How can a binder grip a protein surface where charged side chains, which are costly to strip of water, sit among greasy ones that favor burial? That is the problem posed by this site on an M48 family metallopeptidase from Atopobiaceae. The binder is a nanobody, with binding loops called CDRs, and both chains are numbered sequentially, without an antibody numbering scheme. All structures and binding effects here are computed, not measured.

Target: MAGSSRCPGAPPPDEVYRAEVARRLPEVAARMERAVGARASGWQLRAMSTRWGSCTPGTGRIRINVRLAAYPPACLDYVVAHELTHLLEPGHGERFHVLLARAYPDERAIRALLRRPPHDVAATDSFPAGNTHETAAG

Starting nanobody: QVQLQESGGGLVQAGGSLRLSCAASGSTLSGYVVGWYRQAPGKQRELVAVIGGGRTYYADSVKGRFTISRDNAKNTVYLQMDSLRPEDTAVYYCNAYNPSDPLRQYWGQGTQVTVSS

Each trial is made from the best design so far and judged against it. Mutations are always in the nanobody.

Q: CDR3's Leu103 rests on the target's Leu25, Pro26 and Trp43. What does Leu103Trp do?

A: The predicted effect is negative. No reliable binding pose emerges, perhaps because the indole is too bulky for this spot. Leucine stays.

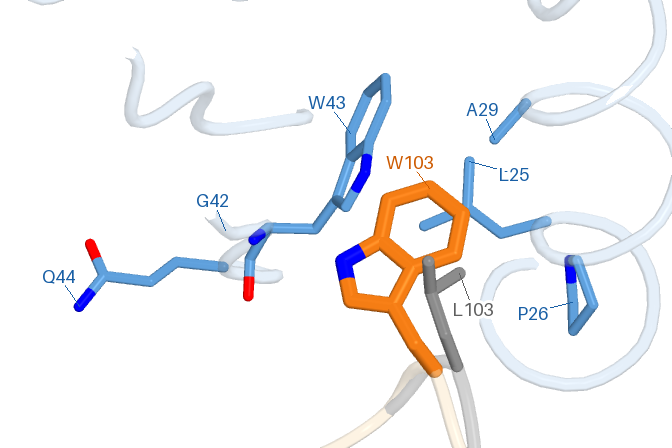
Leu103Trp laid onto the earlier pose near Leu25, Pro26 and Trp43, with the old side chain gray, the new one orange and target residues blue. Throughout, dashed lines are the polar contacts of just the one model drawn; the text counts only contacts that most of the models share.

Q: Gly52, in CDR2, only grazes the target's Glu15. How does Gly52Arg fare?

A: It has a large positive predicted effect and is carried forward. The pose shifts, and the arginine forms a salt bridge with Glu15 while lying against the target's Arg18. The charge pairing presumably outweighs repulsion between the arginines.

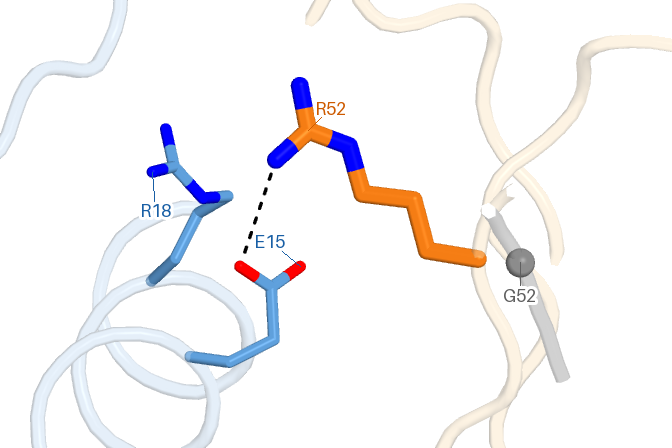
Gly52Arg beside the target's Glu15 and Arg18.

Q: CDR2's Tyr57 now leans on the target's Glu15. What follows from Tyr57Val?

A: The predicted effect is positive, so valine is kept. It still touches Glu15, in a shifted pose. A smaller residue may let the loop settle more easily, though the contacts do not show why.

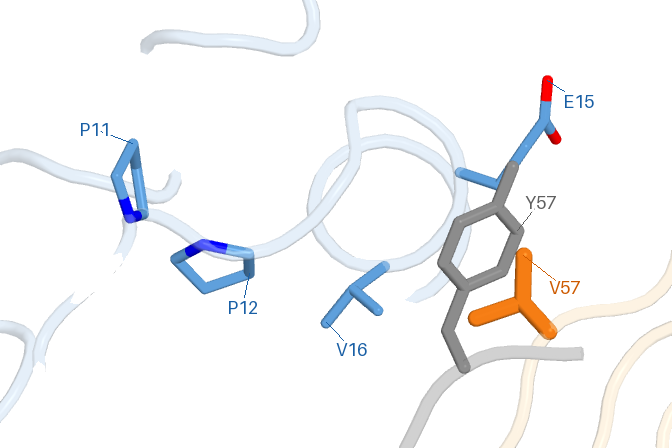
Tyr57Val near the target's Pro12, Glu15 and Val16.

Q: Gly53, in CDR2, has no lasting contact with the target. What about Gly53Arg?

A: Here the predicted effect is negative, and glycine remains. The pose moves, but the arginine finds no steady partner. The loop may need glycine's flexibility.

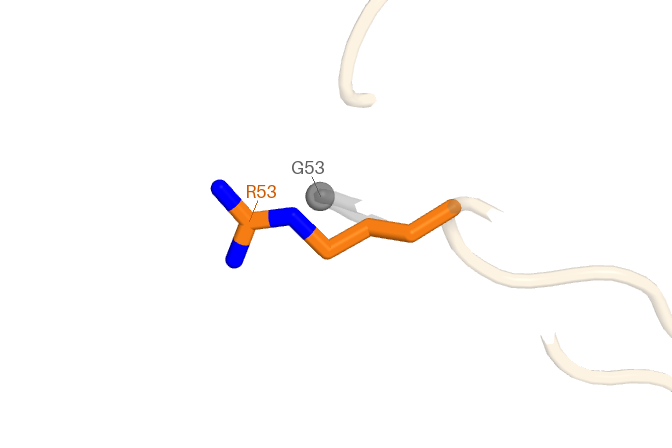
Gly53Arg, with no target residue close enough to draw.

Q: Leu103 currently sits against the target's Leu25, Ala29 and Trp43. How does Leu103Phe compare?

A: The predicted effect is strongly negative, and the mutation is dropped. As with tryptophan, no dependable pose is found, suggesting that this hydrophobic patch suits leucine's shape better than a rigid ring.

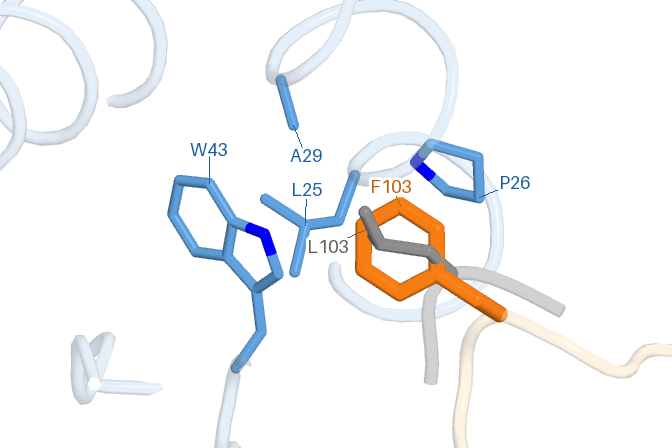
Leu103Phe by the target's Leu25, Pro26, Ala29 and Trp43.

Q: Arg52 pairs with the target's Glu15 and lies close to its Arg18. What happens with Arg52Asp?

A: Reversing the charge has a negative predicted effect, so arginine stays. In a shifted pose, aspartate forms a salt bridge with Arg18 instead. That apparently cannot replace the Glu15 pairing and the longer side chain's packing.

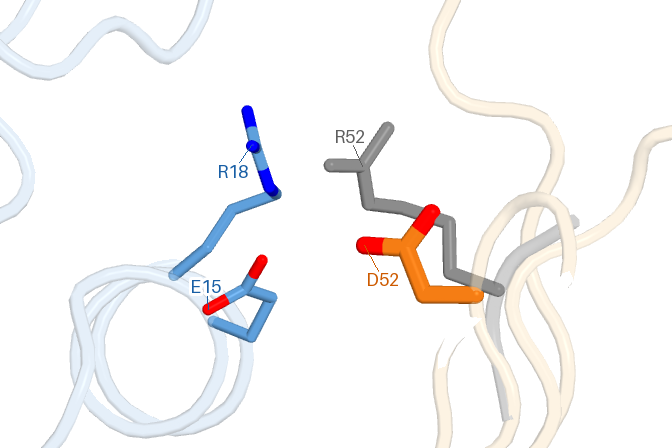
Arg52Asp with the target's Glu15 and Arg18, the old binder laid onto the new pose.

Q: In CDR3, Pro99 brushes the target's Trp43, while Pro102 lies on Trp43 and Leu45. What does Pro99Ile + Pro102Ala do?

A: The pair's predicted effect is negative, and neither is kept. Ile99 skims the target's Gln44; Ala102 touches Leu45 and makes a backbone hydrogen bond with Trp43. Losing both prolines may loosen the loop, but neither mutation can be blamed individually.

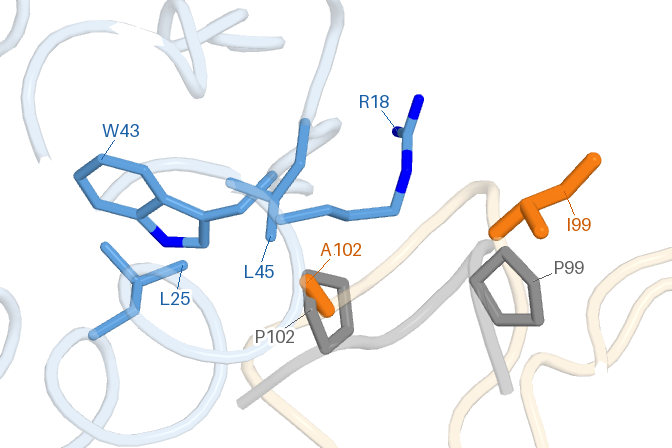
Pro99Ile + Pro102Ala near the target's Arg18, Leu25, Trp43 and Leu45.

Q: CDR3's Asn98 makes no stable target contact. Does Asn98Leu matter?

A: The predicted effect is neutral, and asparagine is retained. Leucine makes no stable contact either. The nanobody's Tyr37 and Gln105 gain packing on the target's Arg23 and Pro26, respectively, without evident benefit.

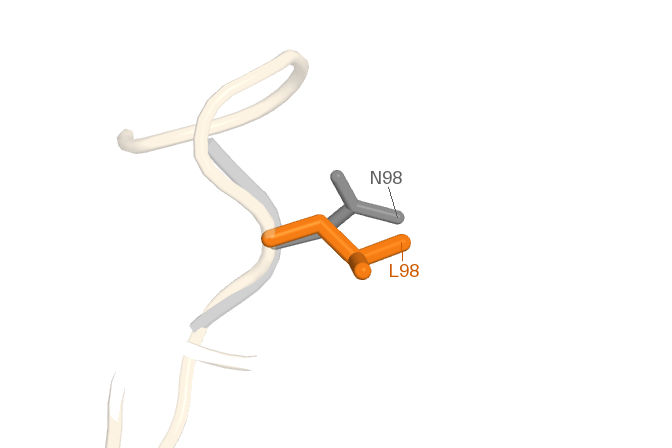
Asn98Leu, with no target residue within drawing range.

Q: Pro102 rests on the target's Trp43 and Leu45. What comes of Pro102Phe?

A: A large negative effect is predicted, so proline stays. The ring additionally reaches the target's Ala22, Leu25 and Gln44, but the pose shifts and the nanobody's Arg52 stops packing on Arg18. The extra bulk probably disturbs the fit elsewhere.

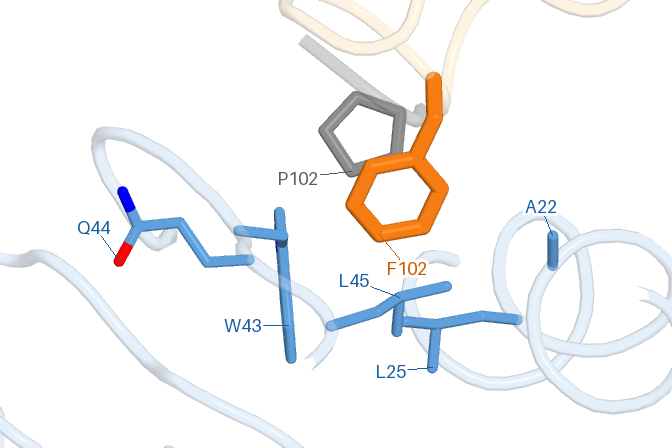
Pro102Phe among the target's Ala22, Leu25, Trp43, Gln44 and Leu45.

Q: CDR3's Tyr97 covers the target's Ala22. How does Tyr97Trp perform?

A: Its predicted effect is strongly negative, and it is discarded. The nanobody takes a different pose, with tryptophan on the target's Ala70, Tyr71 and Pro72. The larger ring may not fit against the original helix.

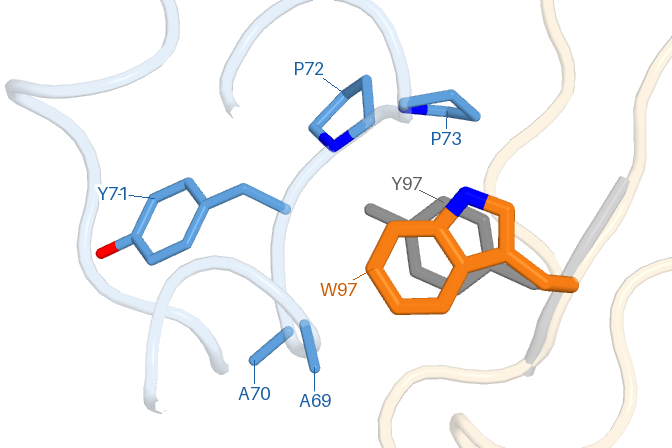
Tyr97Trp by the target's Ala70, Tyr71 and Pro72, the old binder laid onto the new pose.

Q: Val50, in CDR2, just reaches the target's Ala19. What is the result of Val50Phe?

A: The predicted effect is large and negative; valine remains. Phenylalanine presses on the target's Glu15 and Ala19, where it may crowd the helix or shield the carboxylate from water.

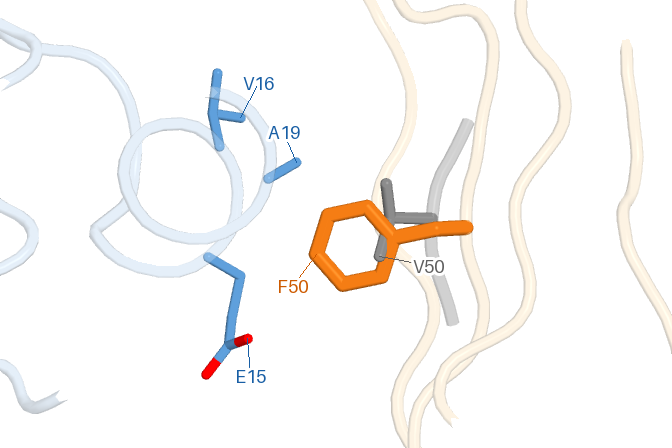
Val50Phe facing the target's Glu15, Val16 and Ala19.

Q: Val57 touches the target's Glu15, and Pro99 brushes its Trp43. What does Val57Asn + Pro99Glu bring?

A: Together they have a positive predicted effect, and both are adopted. Asn57 contacts the target's Pro13 and Glu15, while Glu99 lightly touches Arg18 and Trp43. Polar side chains may suit these charged surroundings, but no new salt bridge appears and the credit cannot be divided.

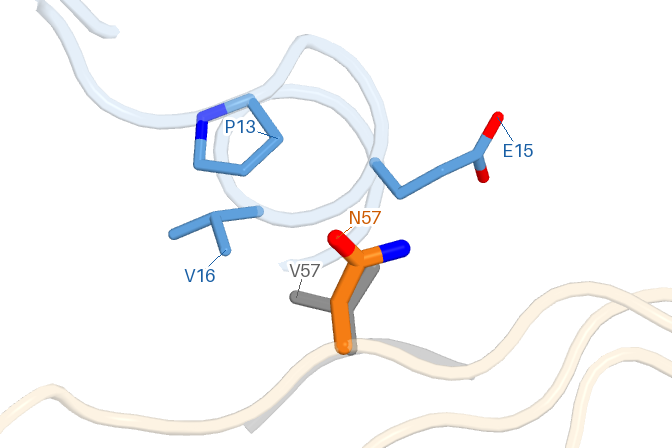
Val57Asn near the target's Pro13, Glu15 and Val16.

Q: Arg52 still bridges to the target's Glu15 and lies along its Arg18. How does Arg52Phe fare?

A: The prediction is a strongly negative effect, so arginine is retained. The pose shifts and phenylalanine has no steady contact. Losing the salt bridge is the likely cause.

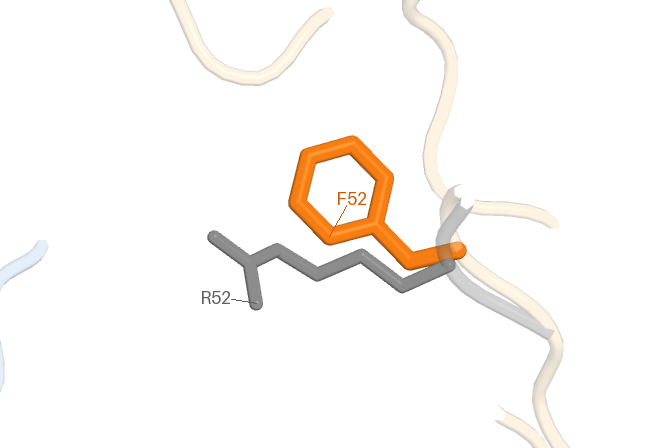
Arg52Phe, the old binder laid onto the new pose, with no target residue close enough to draw.

Q: Starting from those same Arg52 contacts, what does Arg52Ile do?

A: This too has a large negative predicted effect and is dropped. Isoleucine merely grazes the target's Glu15. Both hydrophobic replacements fare worse than arginine, which suggests that charge and reach matter here.

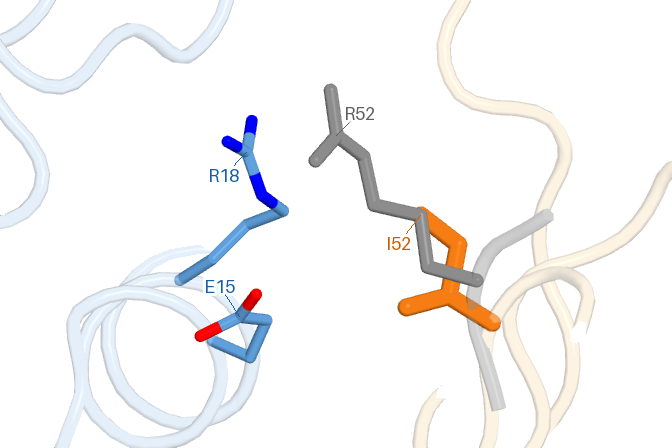
Arg52Ile beside the target's Glu15 and Arg18.

Q: Val50 now lightly touches the target's Glu15. What happens with Val50Lys?

A: The predicted effect is strongly negative, and valine stays. No credible pose is found, despite the nearby opposite charge. Together with the phenylalanine result, this suggests there is room only for a compact residue.

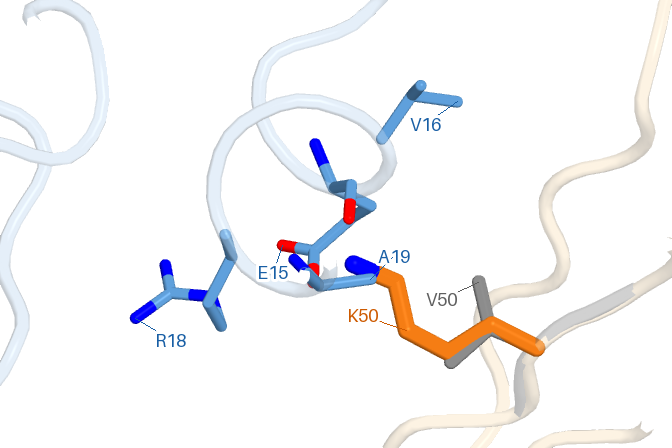
Val50Lys laid onto the earlier pose near the target's Glu15, Val16, Arg18 and Ala19.

Q: Pro102 continues to lie on the target's Trp43 and Leu45. How does Pro102Ile compare?

A: The predicted effect is positive, and isoleucine is carried forward. It contacts the target's Ala22, Gln44 and Leu45. Elsewhere, the nanobody's Val50 settles on Ala19 and its Trp107 on Arg23. Isoleucine seems to fill the space between helix and strand without phenylalanine's disruptive bulk.

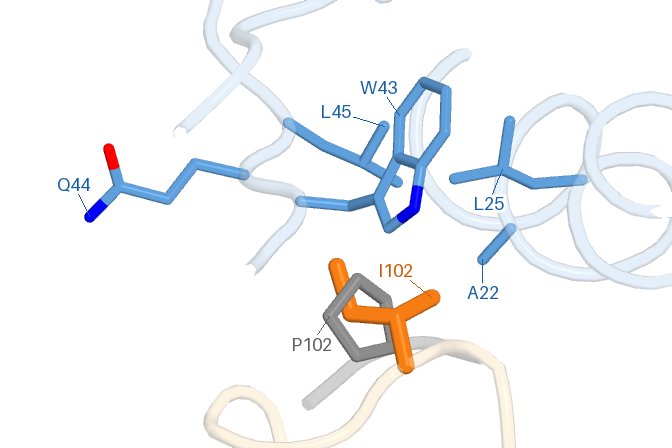
Pro102Ile among the target's Ala22, Leu25, Trp43, Gln44 and Leu45.

Q: Leu103 nestles against the target's Leu25, Pro26, Ala29 and Trp43. What follows from Leu103Val?

A: A large negative effect is predicted, so leucine remains. Valine keeps the other partners but misses Ala29, and the packing gained by the nanobody's Val50 and Trp107 disappears. A new backbone hydrogen bond from Ile102 to the target's Trp43 does not compensate. Valine is probably too short, just as the aromatic residues seem too bulky.

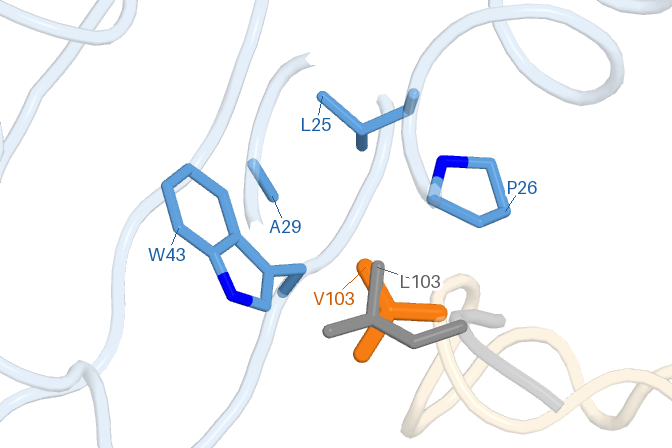
Leu103Val by the target's Leu25, Pro26, Ala29 and Trp43.

The best design overall carries Gly52Arg + Tyr57Asn + Pro99Glu + Pro102Ile. Its predicted binding is far better than the starting nanobody's, and its interface is modelled with confidence.

Final nanobody: QVQLQESGGGLVQAGGSLRLSCAASGSTLSGYVVGWYRQAPGKQRELVAVIRGGRTNYADSVKGRFTISRDNAKNTVYLQMDSLRPEDTAVYYCNAYNESDILRQYWGQGTQVTVSS

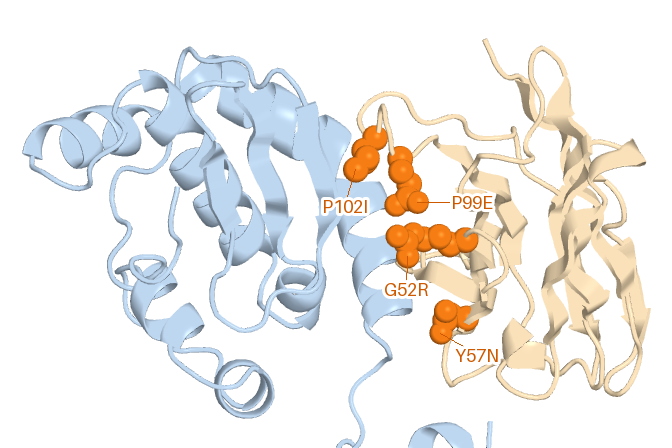
The whole final complex, with the target pale blue, the binder pale orange and side chains that differ from the start as orange spheres.

Against this target, the predictions favor charge pairing at one end of the helix and closely fitted aliphatic side chains at the other. The target's Glu15 wants a long, positive partner: the nanobody's Arg52 supplies one, and its Arg55 also forms a salt bridge there. Nearby, position 57 does better with something smaller than tyrosine, and position 50 with compact valine facing the target's Ala19.

In CDR3, the predictions favor isoleucine at 102, against the target's Ala22, Gln44 and Leu45, and leucine at 103, against Leu25, Pro26, Ala29 and Trp43. Tyr97 covers the target's Ala22, whose backbone hydrogen-bonds with the nanobody's Gln105. The framework helps too, with Tyr37 and Trp107 on the target's Arg23 and Leu47 on its Val16 and Ala19.

The predictions disfavor larger aromatic residues at nanobody positions 50, 97, 102 and 103, shortening Leu103, swapping Arg52 for an acidic or hydrophobic residue, and adding positive charge at 50 or 53. Extra contacts appear to help only when the rest of the interface can stay seated.